# Reading the interface of a minibinder against UPF0225 protein IPG46_13090

The surface our binder covers is a patchwork of short helices and loops, where exposed leucines and a proline lie among many positively charged side chains. It belongs to the bacterial UPF0225 protein IPG46_13090, and the binder is a helical miniprotein of 79 residues.

Target sequence: MSSAGTGRGVIRPATAATCPCESGVAYSRCCRAYHLGTANAPTAGALMRSRYTAYVKRLAPYLHRTWHPDTRPNRLELDASPRWRGLTIIRSELGGADDETGVVEFVARYDGGALHETSDFVRLGSDDRRWVYLRAQPK

Starting binder sequence: SEKNEIVEMMLEIMLFAVKNYPGEKRLLEALLFAFYRKFLYIMAGEDDDDYYYYYGEDEEDFFKYQEEFYEIYKKIDEL

Predicted starting complex, target first:
């Protein structure tokens, strides 16, 4: 049996789960469209939530596609990723429909700790102008 | 399984296309994007949110295929 159930062996109910990004709605009505590519995240905040959920689900192609080429690592290493336990958005600056840049500060919690990051986001490309992750700001 | 056979066929098509049509970067990106979307539908179903958290016996295959798609994305970027 997979250990995905937190080591207690509890099976989740067969009802719609809320999106891992903690938006309060089901994955299929939140991040799934972005992961499937049927829509682009409309804001930097939506992109941040979708990338967090992609880390939870280990969607390496999505993380690659939404990472600015200039800052993207040569290799994503998701096998050693912690078990993510939730996301709190602390603040957003810009990152809206009419903006060219955005900043999102967040805390991503995991077993044994938390990642506190302020992240830069920008528009990429001349055609679809999609939001992508640029970098973590230094602390 | 039949799911695995479909996904493996898509990956084989992508590797063939990258090898034989390296000058068609935009078309390769579009095809890869469509195949990756189909892969996600095959593994999780259209409306079944619960299965994104647990894939059972398919979990190892799901992660293996994610890595294979990721490698093709990287190959196409280098074109």
């Amino acid at each position: 049996m997979s250990s995905a159930g937190t080591g207690r062996g509890v099976i989740r109910p067969a009802t719609a789960a809320t999106c891992p990004c903690e938006s309060g709605v089901a994955y299929s009505r939140c991040c799934r469209a972005y992961h499937l590519g049927t829509a682009n995240a409309p804001t930097a905040g939506a992109l941040m939530r979708s990338r967090y959920t992609a880390y939870v689900k280990r969607l390496a192609p999505y993380l690659h596609r939404t990472w600015h080429p200039d800052t993207r690592p040569n290799r994503l290493e998701l096998d050693a990723s912690p078990r993510w336990r939730g996301l709190t958005i602390i603040r957003s600056e810009l990152g809206g429909a009419d903006d060219e840049t955005g900043v999102v500060e967040f805390v991503a919690r995991y077993d044994g700790g938390a990642l506190h990051e302020t992240s830069d986001f920008v528009r990429l490309g001349s055609d679809d102008r999609r939001w992508v992750y640029l970098r973590a700001q230094p602390k | 399984s039949e799911k695995n056979e479909i996904v493996e066929m898509m990956l084989e098509i992508m590797l063939f296309a990258v090898k034989n049509y390296p000058g068609e970067k935009r078309l390769l990106e579009a095809l890869l994007f469509a195949f990756y979307r189909k892969f996600l539908y095959i593994m999780a179903g259209e409306d079944d949110d619960d299965y994104y958290y647990y894939y059972g016996e398919d979990e190892e295959d799901f992660f293996k295929y994610q890595e294979e798609f990721y490698e093709i994305y990287k190959k196409i970027d280098e074109l």

The structures and binding effects that follow may be plausible, but all are computed and none is measured.

At the start, the binder's second helix lies across target L36, G37 and P61, the following loop reaches target Y27 and S28, and the third helix runs from target R58 to L76. Each design is made from, and compared with, the best design so far. Target residues are always labelled as such; all others are the binder's.

## 1. Y41I + A44P + F63Y

Y41 rests against target L36 and F63 against target R58, while A44, late in the second helix, has no lasting partner. What do a branched side chain, a proline and an added hydroxyl do here?

Result: The combination is predicted to destabilize the complex severely, and the binder cannot be placed reliably. Proline is a natural suspect because it interrupts helical hydrogen bonding.

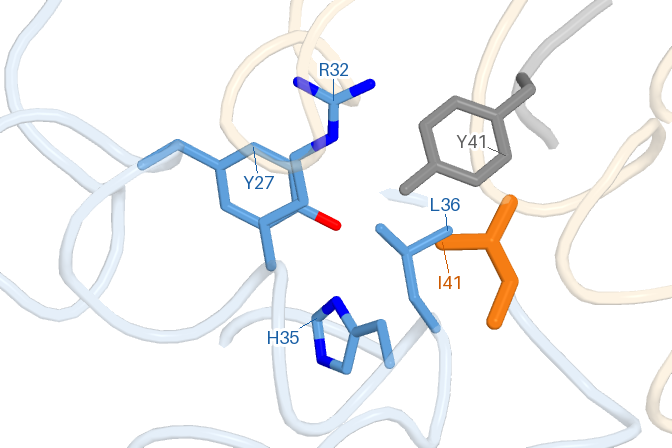
Y41I (old side chain gray, new orange) is overlaid on the earlier pose beside target Y27, R32, H35 and L36 (blue). Here and below, any dashes link polar atoms that lie close in one sampled model; the discussion ignores those that don't recur across predictions.

## 2. E46D + Y53F + Y73E

In the loop, E46 is free and Y53 touches target R12; in the third helix, Y73 covers target P61. Can an acid replace that last ring while the loop changes subtly?

Result: The calculation strongly disfavors this design. The binder repositions, with D46 grazing target R32, F53 meeting target K57, and E73 beside target P61 and H64. A charge next to proline's nonpolar ring may be costly.

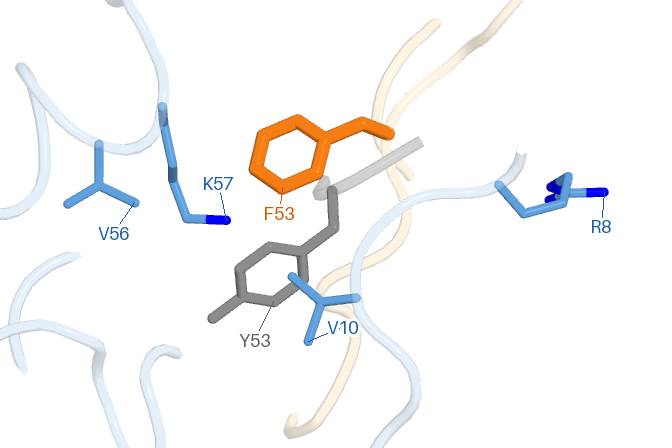
Y53F is shown in the new pose with target R8, V10, V56 and K57.

## 3. F33W + G45Y + Y70W

F33 lies against target G37 and R65, and G45 is a free loop residue. Y70 nestles among target A60, P61, H64 and L76, hydrogen-bonding to the last one's backbone. Is there room for larger rings?

Result: The trio is predicted to be very damaging, and no dependable binding arrangement emerges. Tryptophan lacks Y70's hydroxyl and may not fit its niche, though either other substitution could contribute.

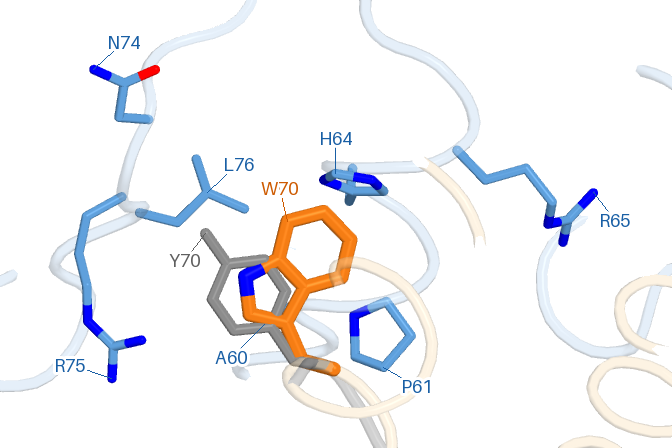
Y70W is overlaid on the earlier pose among target A60, P61, H64 and L76.

## 4. R37N + L40H + Q66Y

R37 contacts target L36 and T38, L40 also touches target L36, and Q66 lies against target L59. How does this central region respond to reshaping?

Result: Predicted binding is greatly impaired. H40 hydrogen-bonds to the backbone of target K57 and Y66 finds target R58, A60 and L78, but the binder moves, separating F62 from target L59 and Y70 from target P61. The new contacts apparently fail to repay those losses.

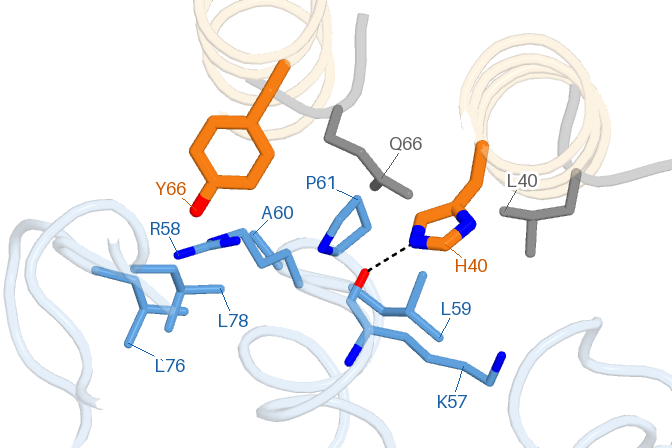
Q66Y and L40H appear with target K57, R58, L59, A60 and P61.

## 5. D50F + Q66W + Y73T

Loop residue D50 has no regular partner, Q66 touches target L59, and Y73 touches target P61. What if we add rings at the first two positions and remove one at the third?

Result: This is predicted to be highly damaging, with no trustworthy placement of the binder. Tryptophan, like tyrosine before it, may be too bulky at position 66.

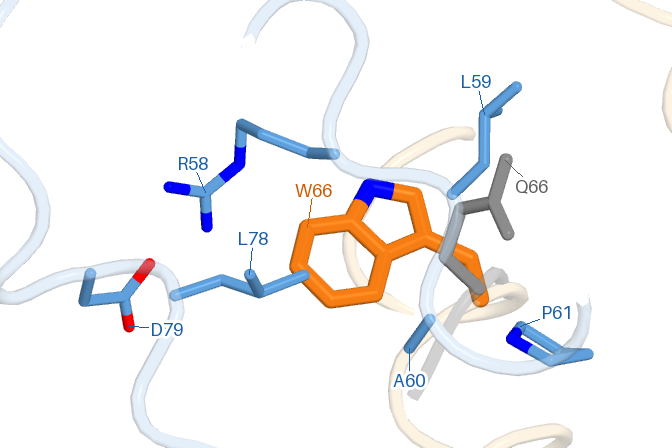
Q66W is shown with target R58, L59, A60 and P61.

## 6. G45D + D49S + E71F

G45 is unengaged, D49 hydrogen-bonds to both side chain and backbone of target S28, and E71 forms a salt bridge with target R75. Can the acids be redistributed?

Result: The complex is predicted to be strongly destabilized. The binder shifts, and none of the new residues keeps hold of the target. Losing polar attachments in both the loop and the third helix is a likely reason.

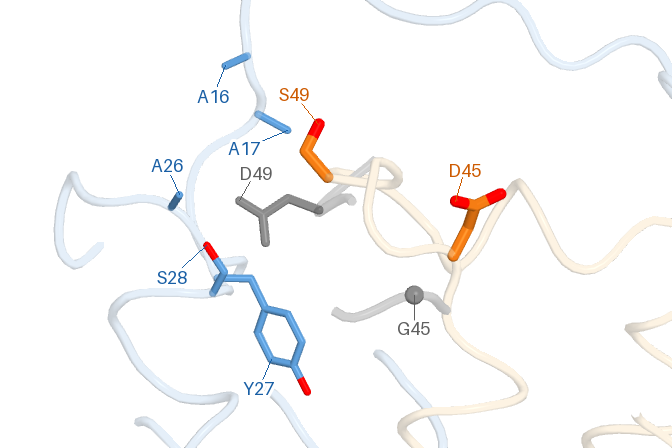
D49S and G45D are drawn near target A26, Y27 and S28.

## 7. F33Q + Y54M + F63Y

F33 sits against target G37 and R65, Y54 is an unattached loop residue, and F63 leans on target R58. What happens with fewer rings and more polar groups?

Result: The calculation favors this design, which becomes the best so far, so all three substitutions carry forward. Q33 brushes target L36, G37 and R65, M54 grazes target G9, and Y63 stays against target R58. The loop gains contacts with target V10, R12 and Y27. Glutamine may suit the polar edge near target R65, but no substitution can be credited alone.

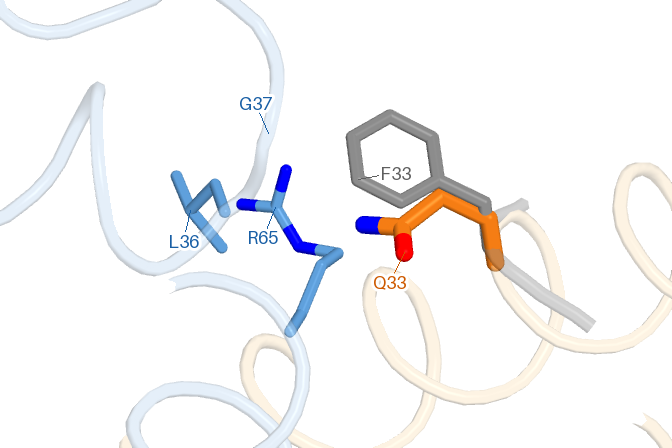
F33Q is shown beside target L36, G37 and R65.

## 8. Q33F + R37Y + M54Y

Q33 and M54 touch the target only lightly, whereas R37 hydrogen-bonds to the backbone of target L36 and G37. Would aromatic rings serve these positions?

Result: They are heavily disfavored by the calculation. F33 and Y37 both meet target L36 and Y54 reaches target R8, but the binder slides, pulling L40 off target L36 and F62 off target L59. Tyrosine evidently does not reproduce arginine's backbone bonds, although the two reversions may also matter.

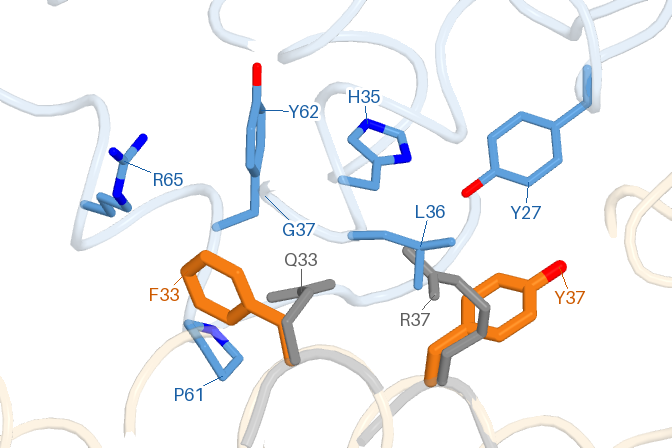
Q33F and R37Y appear in the new pose with target Y27, L36, G37, P61 and R65.

## 9. F35A + Y41I + E67K

F35 has no target partner, Y41 rests on target L36, and E67 pairs with target R75. What follows from trimming two rings and reversing a charge?

Result: These substitutions are predicted to stabilize the complex, and all three pass into the new best design so far. A35 remains free, I41 skims target R32 and L36, and K67 forms a salt bridge with target D79. Since E71 still pairs with target R75, lysine plausibly adds a partner at little cost. Y41I and F63Y are now both present, deepening the suspicion of A44P in design 1.

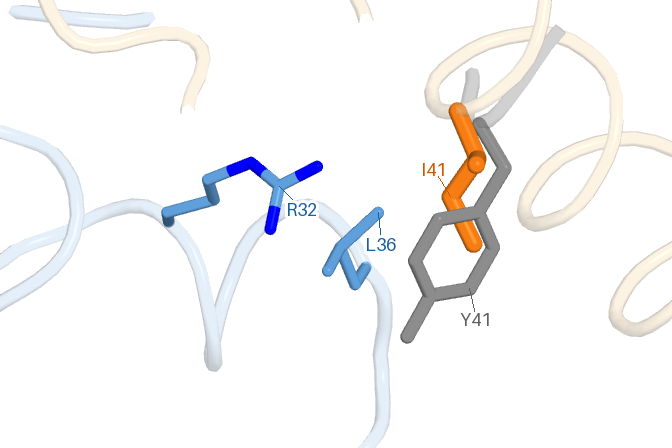
Y41I is shown next to target R32 and L36.

## 10. R37W + M54Y + Q66D

R37 bonds to the backbone of target L36 and G37, M54 is now free, and Q66 touches target L59. How do two rings and a short acid compare?

Result: They are predicted to impair binding sharply. D66 gains a hydrogen bond to the backbone of target A60, and Y54 grazes target R8 and V10. W37 still touches target L36 but makes neither of arginine's bonds, a probable cost.

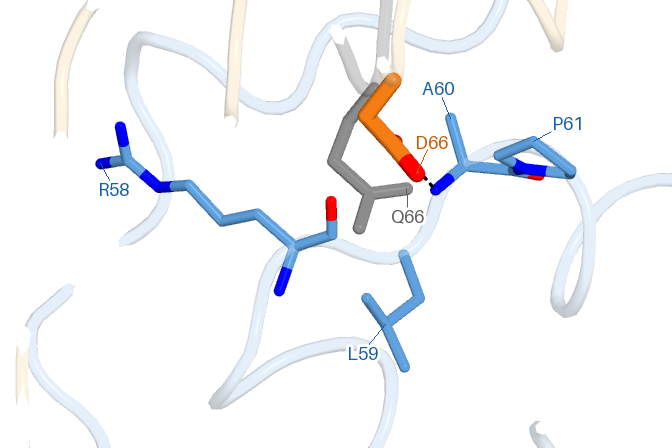
Q66D is drawn with target R58, L59, A60 and P61.

## 11. R37N + Y63E + F69M

Besides its backbone bonds, R37 contacts target T38. Y63 lies along target R58, and F69 just reaches target P61. Can a short amide, an acid and a methionine take over?

Result: The predicted damage is large. N37 keeps the bond to target L36 but loses target G37 and T38, suggesting that reach matters. E63 touches target R58 without forming a salt bridge, and M69 remains marginal.

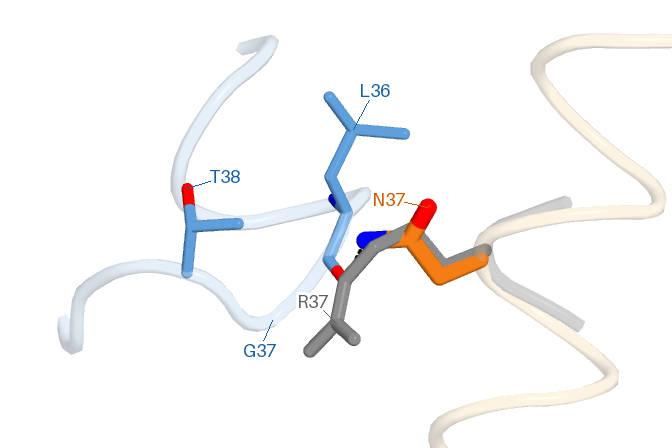
R37N is shown with target L36, G37 and T38.

## 12. E46Q + D50E + E57R

E46 uses its backbone to bond to target R32, D50 skims target R12, A16 and A17, and E57 in the third helix is free. Do these charges matter?

Result: The substitutions are predicted to be tolerated, with no clear gain, and are not kept. Q46 only brushes target R32, while E50 and R57 find no partners. These side chains seem peripheral.

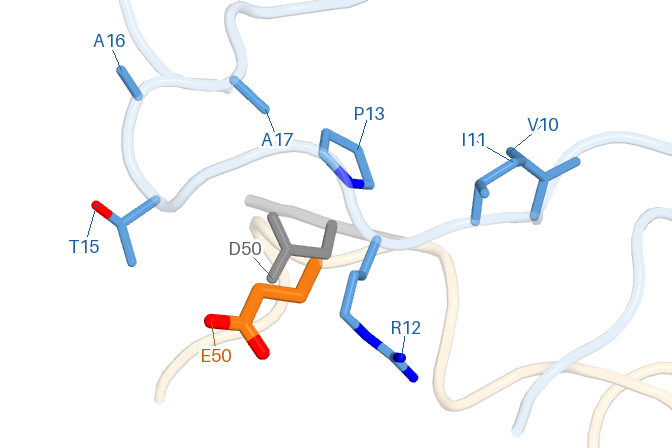
D50E appears near target R12, A16 and A17.

## 13. R37L + Y52F + K67E

R37 holds the backbone of target L36 and G37, Y52 rests on target P20, and K67 pairs with target D79. What if two positions become less polar and the third turns acidic again?

Result: Severe destabilization is predicted, and the binder's position becomes uncertain. Leucine's side chain cannot hydrogen-bond, and glutamate cannot pair with target D79; either loss could be responsible.

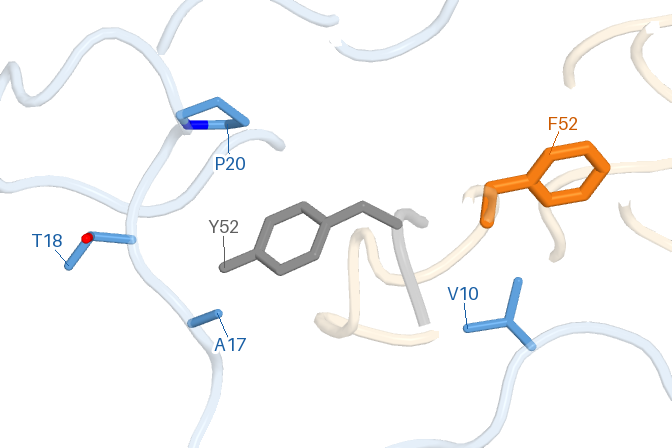
Y52F is overlaid on the earlier pose near target A17, T18 and P20.

## 14. R26Q + Y63F + D77N

R26, in the second helix, forms a salt bridge with target D127, and Y63 touches target R58. D77 pairs with target R72 and hydrogen-bonds to target H64. Are the two charges and the hydroxyl dispensable?

Result: The calculation plainly disfavors removing them. F63 still meets target R58 and N77 still bonds to target H64, but both salt bridges vanish, as does R37's bond to target G37. Amides probably replace only part of what the charges provide.

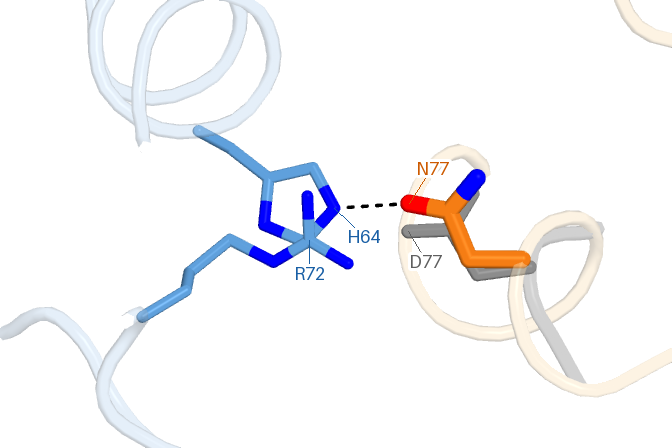
D77N is shown with target H64 and R72.

## 15. Q33A + Y52K + Y63H

In the best design so far, Q33 hydrogen-bonds to target R65, Y52 touches target P20, and Y63 touches target R58. How much depends on these side chains?

Result: Predicted binding is essentially unchanged, and the design is set aside. A33 and K52 lose contact, while H63 stays against target R58. A new salt bridge from D48 to target K57 may offset these losses and that of R26's bridge to target D127.

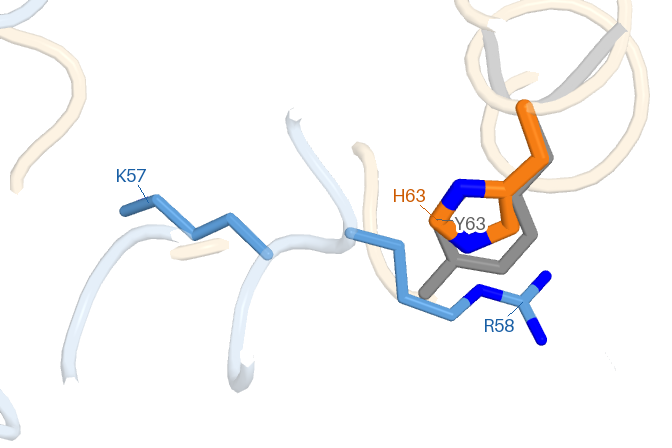
Y63H is drawn beside target K57 and R58.

## 16. D48L + Q66L + E71N

Loop residue D48 touches target Y27 and pairs with target R32, Q66 meets target L59, and E71 pairs with target R75. Can nonpolar contact stand in for charge?

Result: The exchange is predicted to impair binding. L48 additionally reaches target L36, L66 reaches target P61, and the loop gains bonds to the backbone of target R8 and I11. However, both salt bridges disappear, along with D49's bonds to target S28, and these losses likely outweigh the gains.

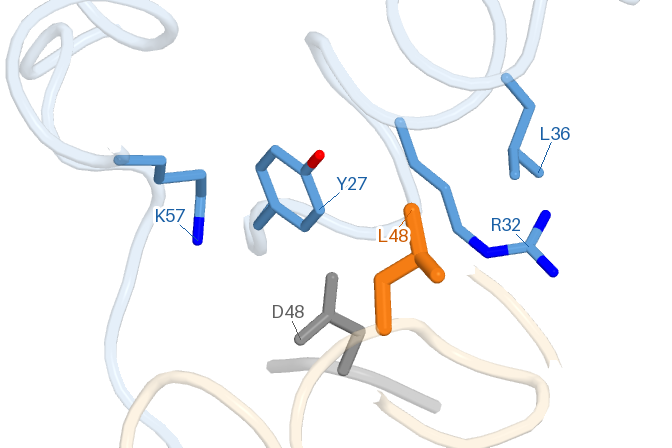
D48L is shown among target Y27, R32, L36 and K57.

## 17. Q33S + D49T + Y55Q

Q33 bonds to target R65, D49 bonds to target Y27 and S28, and Y55 is a free loop residue. What do these neutral polar replacements bring?

Result: The calculation is indifferent, so the best design so far stands. S33 and Q55 are unengaged, and T49 only grazes target A26, Y27 and S28. D49's bonds thus appear dispensable here, hinting that the other substitutions mattered in design 6.

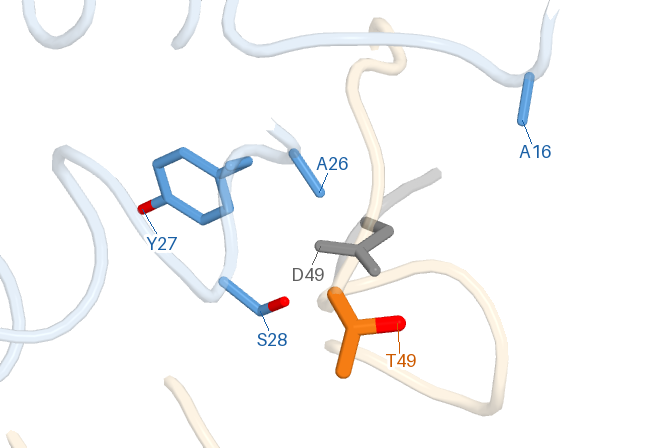
D49T appears with target A16, A26, Y27 and S28.

## 18. Y53V + F62E + Y73N

Y53 skims target P13, F62 rests on target L59, and Y73 covers target P61. What happens when all three rings go?

Result: Their removal is predicted to be tolerated but brings no advantage, and it is not carried forward. V53 and E62 lose contact, and N73 turns to target H64. The binder resettles so that Y63 bonds to the backbone of target L78 and D79, which may compensate.

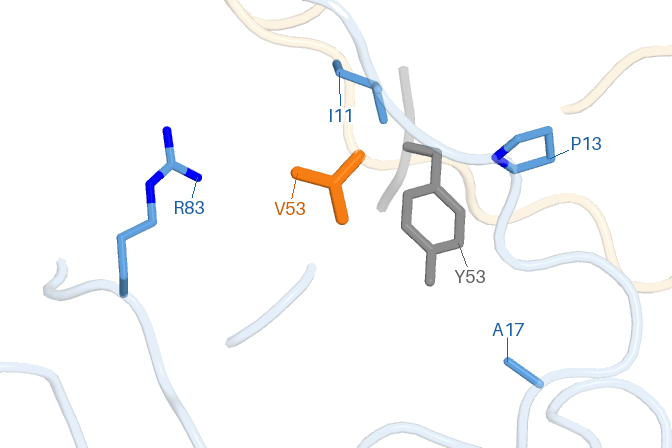
Y53V is shown near target I11, P13 and A17.

## 19. K3M + Y36F + A44Q

K3 in the first helix and A44 in the second have no target partners, while Y36 lies against target P61. Does the interface notice a missing hydroxyl and changes at two free positions?

Result: The design is disfavored by the calculation and is not kept. M3 stays free, F36 retains target P61, and Q44 brushes target Y27, R32 and K57. D48 loses its salt bridge to target R32 and Q66 leaves target L59; the longer Q44 may be disturbing the loop.

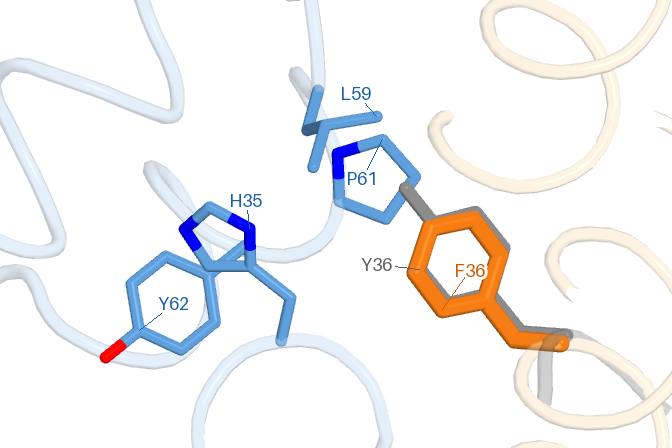
Y36F is drawn with target H35, L59, P61 and Y62.

## What this target asks of a binder

The best overall is design 9, which carries F33Q + F35A + Y41I + Y54M + F63Y + E67K. It is predicted to bind far better than the starting design, with a confidently modelled interface.

Final binder sequence: SEKNEIVEMMLEIMLFAVKNYPGEKRLLEALLQAAYRKFLIIMAGEDDDDYYYMYGEDEEDFYKYQKEFYEIYKKIDEL

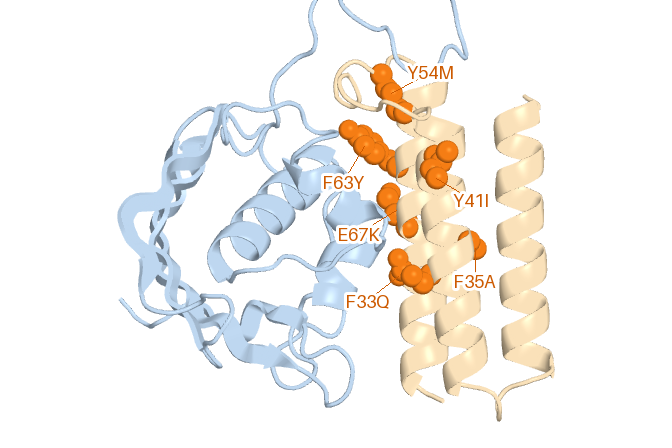
The final complex shows the target in pale blue and the binder in pale orange, with side chains that differ from the start as orange spheres.

Because substitutions came in groups, preferences at single positions are inferences. The predictions favor a nonpolar center, with L40 against target L36, Y36 against target P61, and Y70 filling its niche while bonding to the backbone of target L76. They favor arginine at 37, long enough to bond to the backbone of target L36 and G37, and glutamine at 66 beside target L59. Every design replacing either fares worse.

Around that center, the predictions favor complementary charges: acids at 48, 71 and 77 for target R32, R75 and R72, and lysine at 67 for target D79. Position 63 accepts tyrosine or histidine against target R58, and position 33 accepts glutamine, serine or alanine. Positions 49, 50, 52, 53, 55 and 62 can vary in some combinations.

The calculations argue against proline at 44, bulky rings at 33, 37 and 66, tryptophan at 70, and giving up salt bridges for extra nonpolar contact.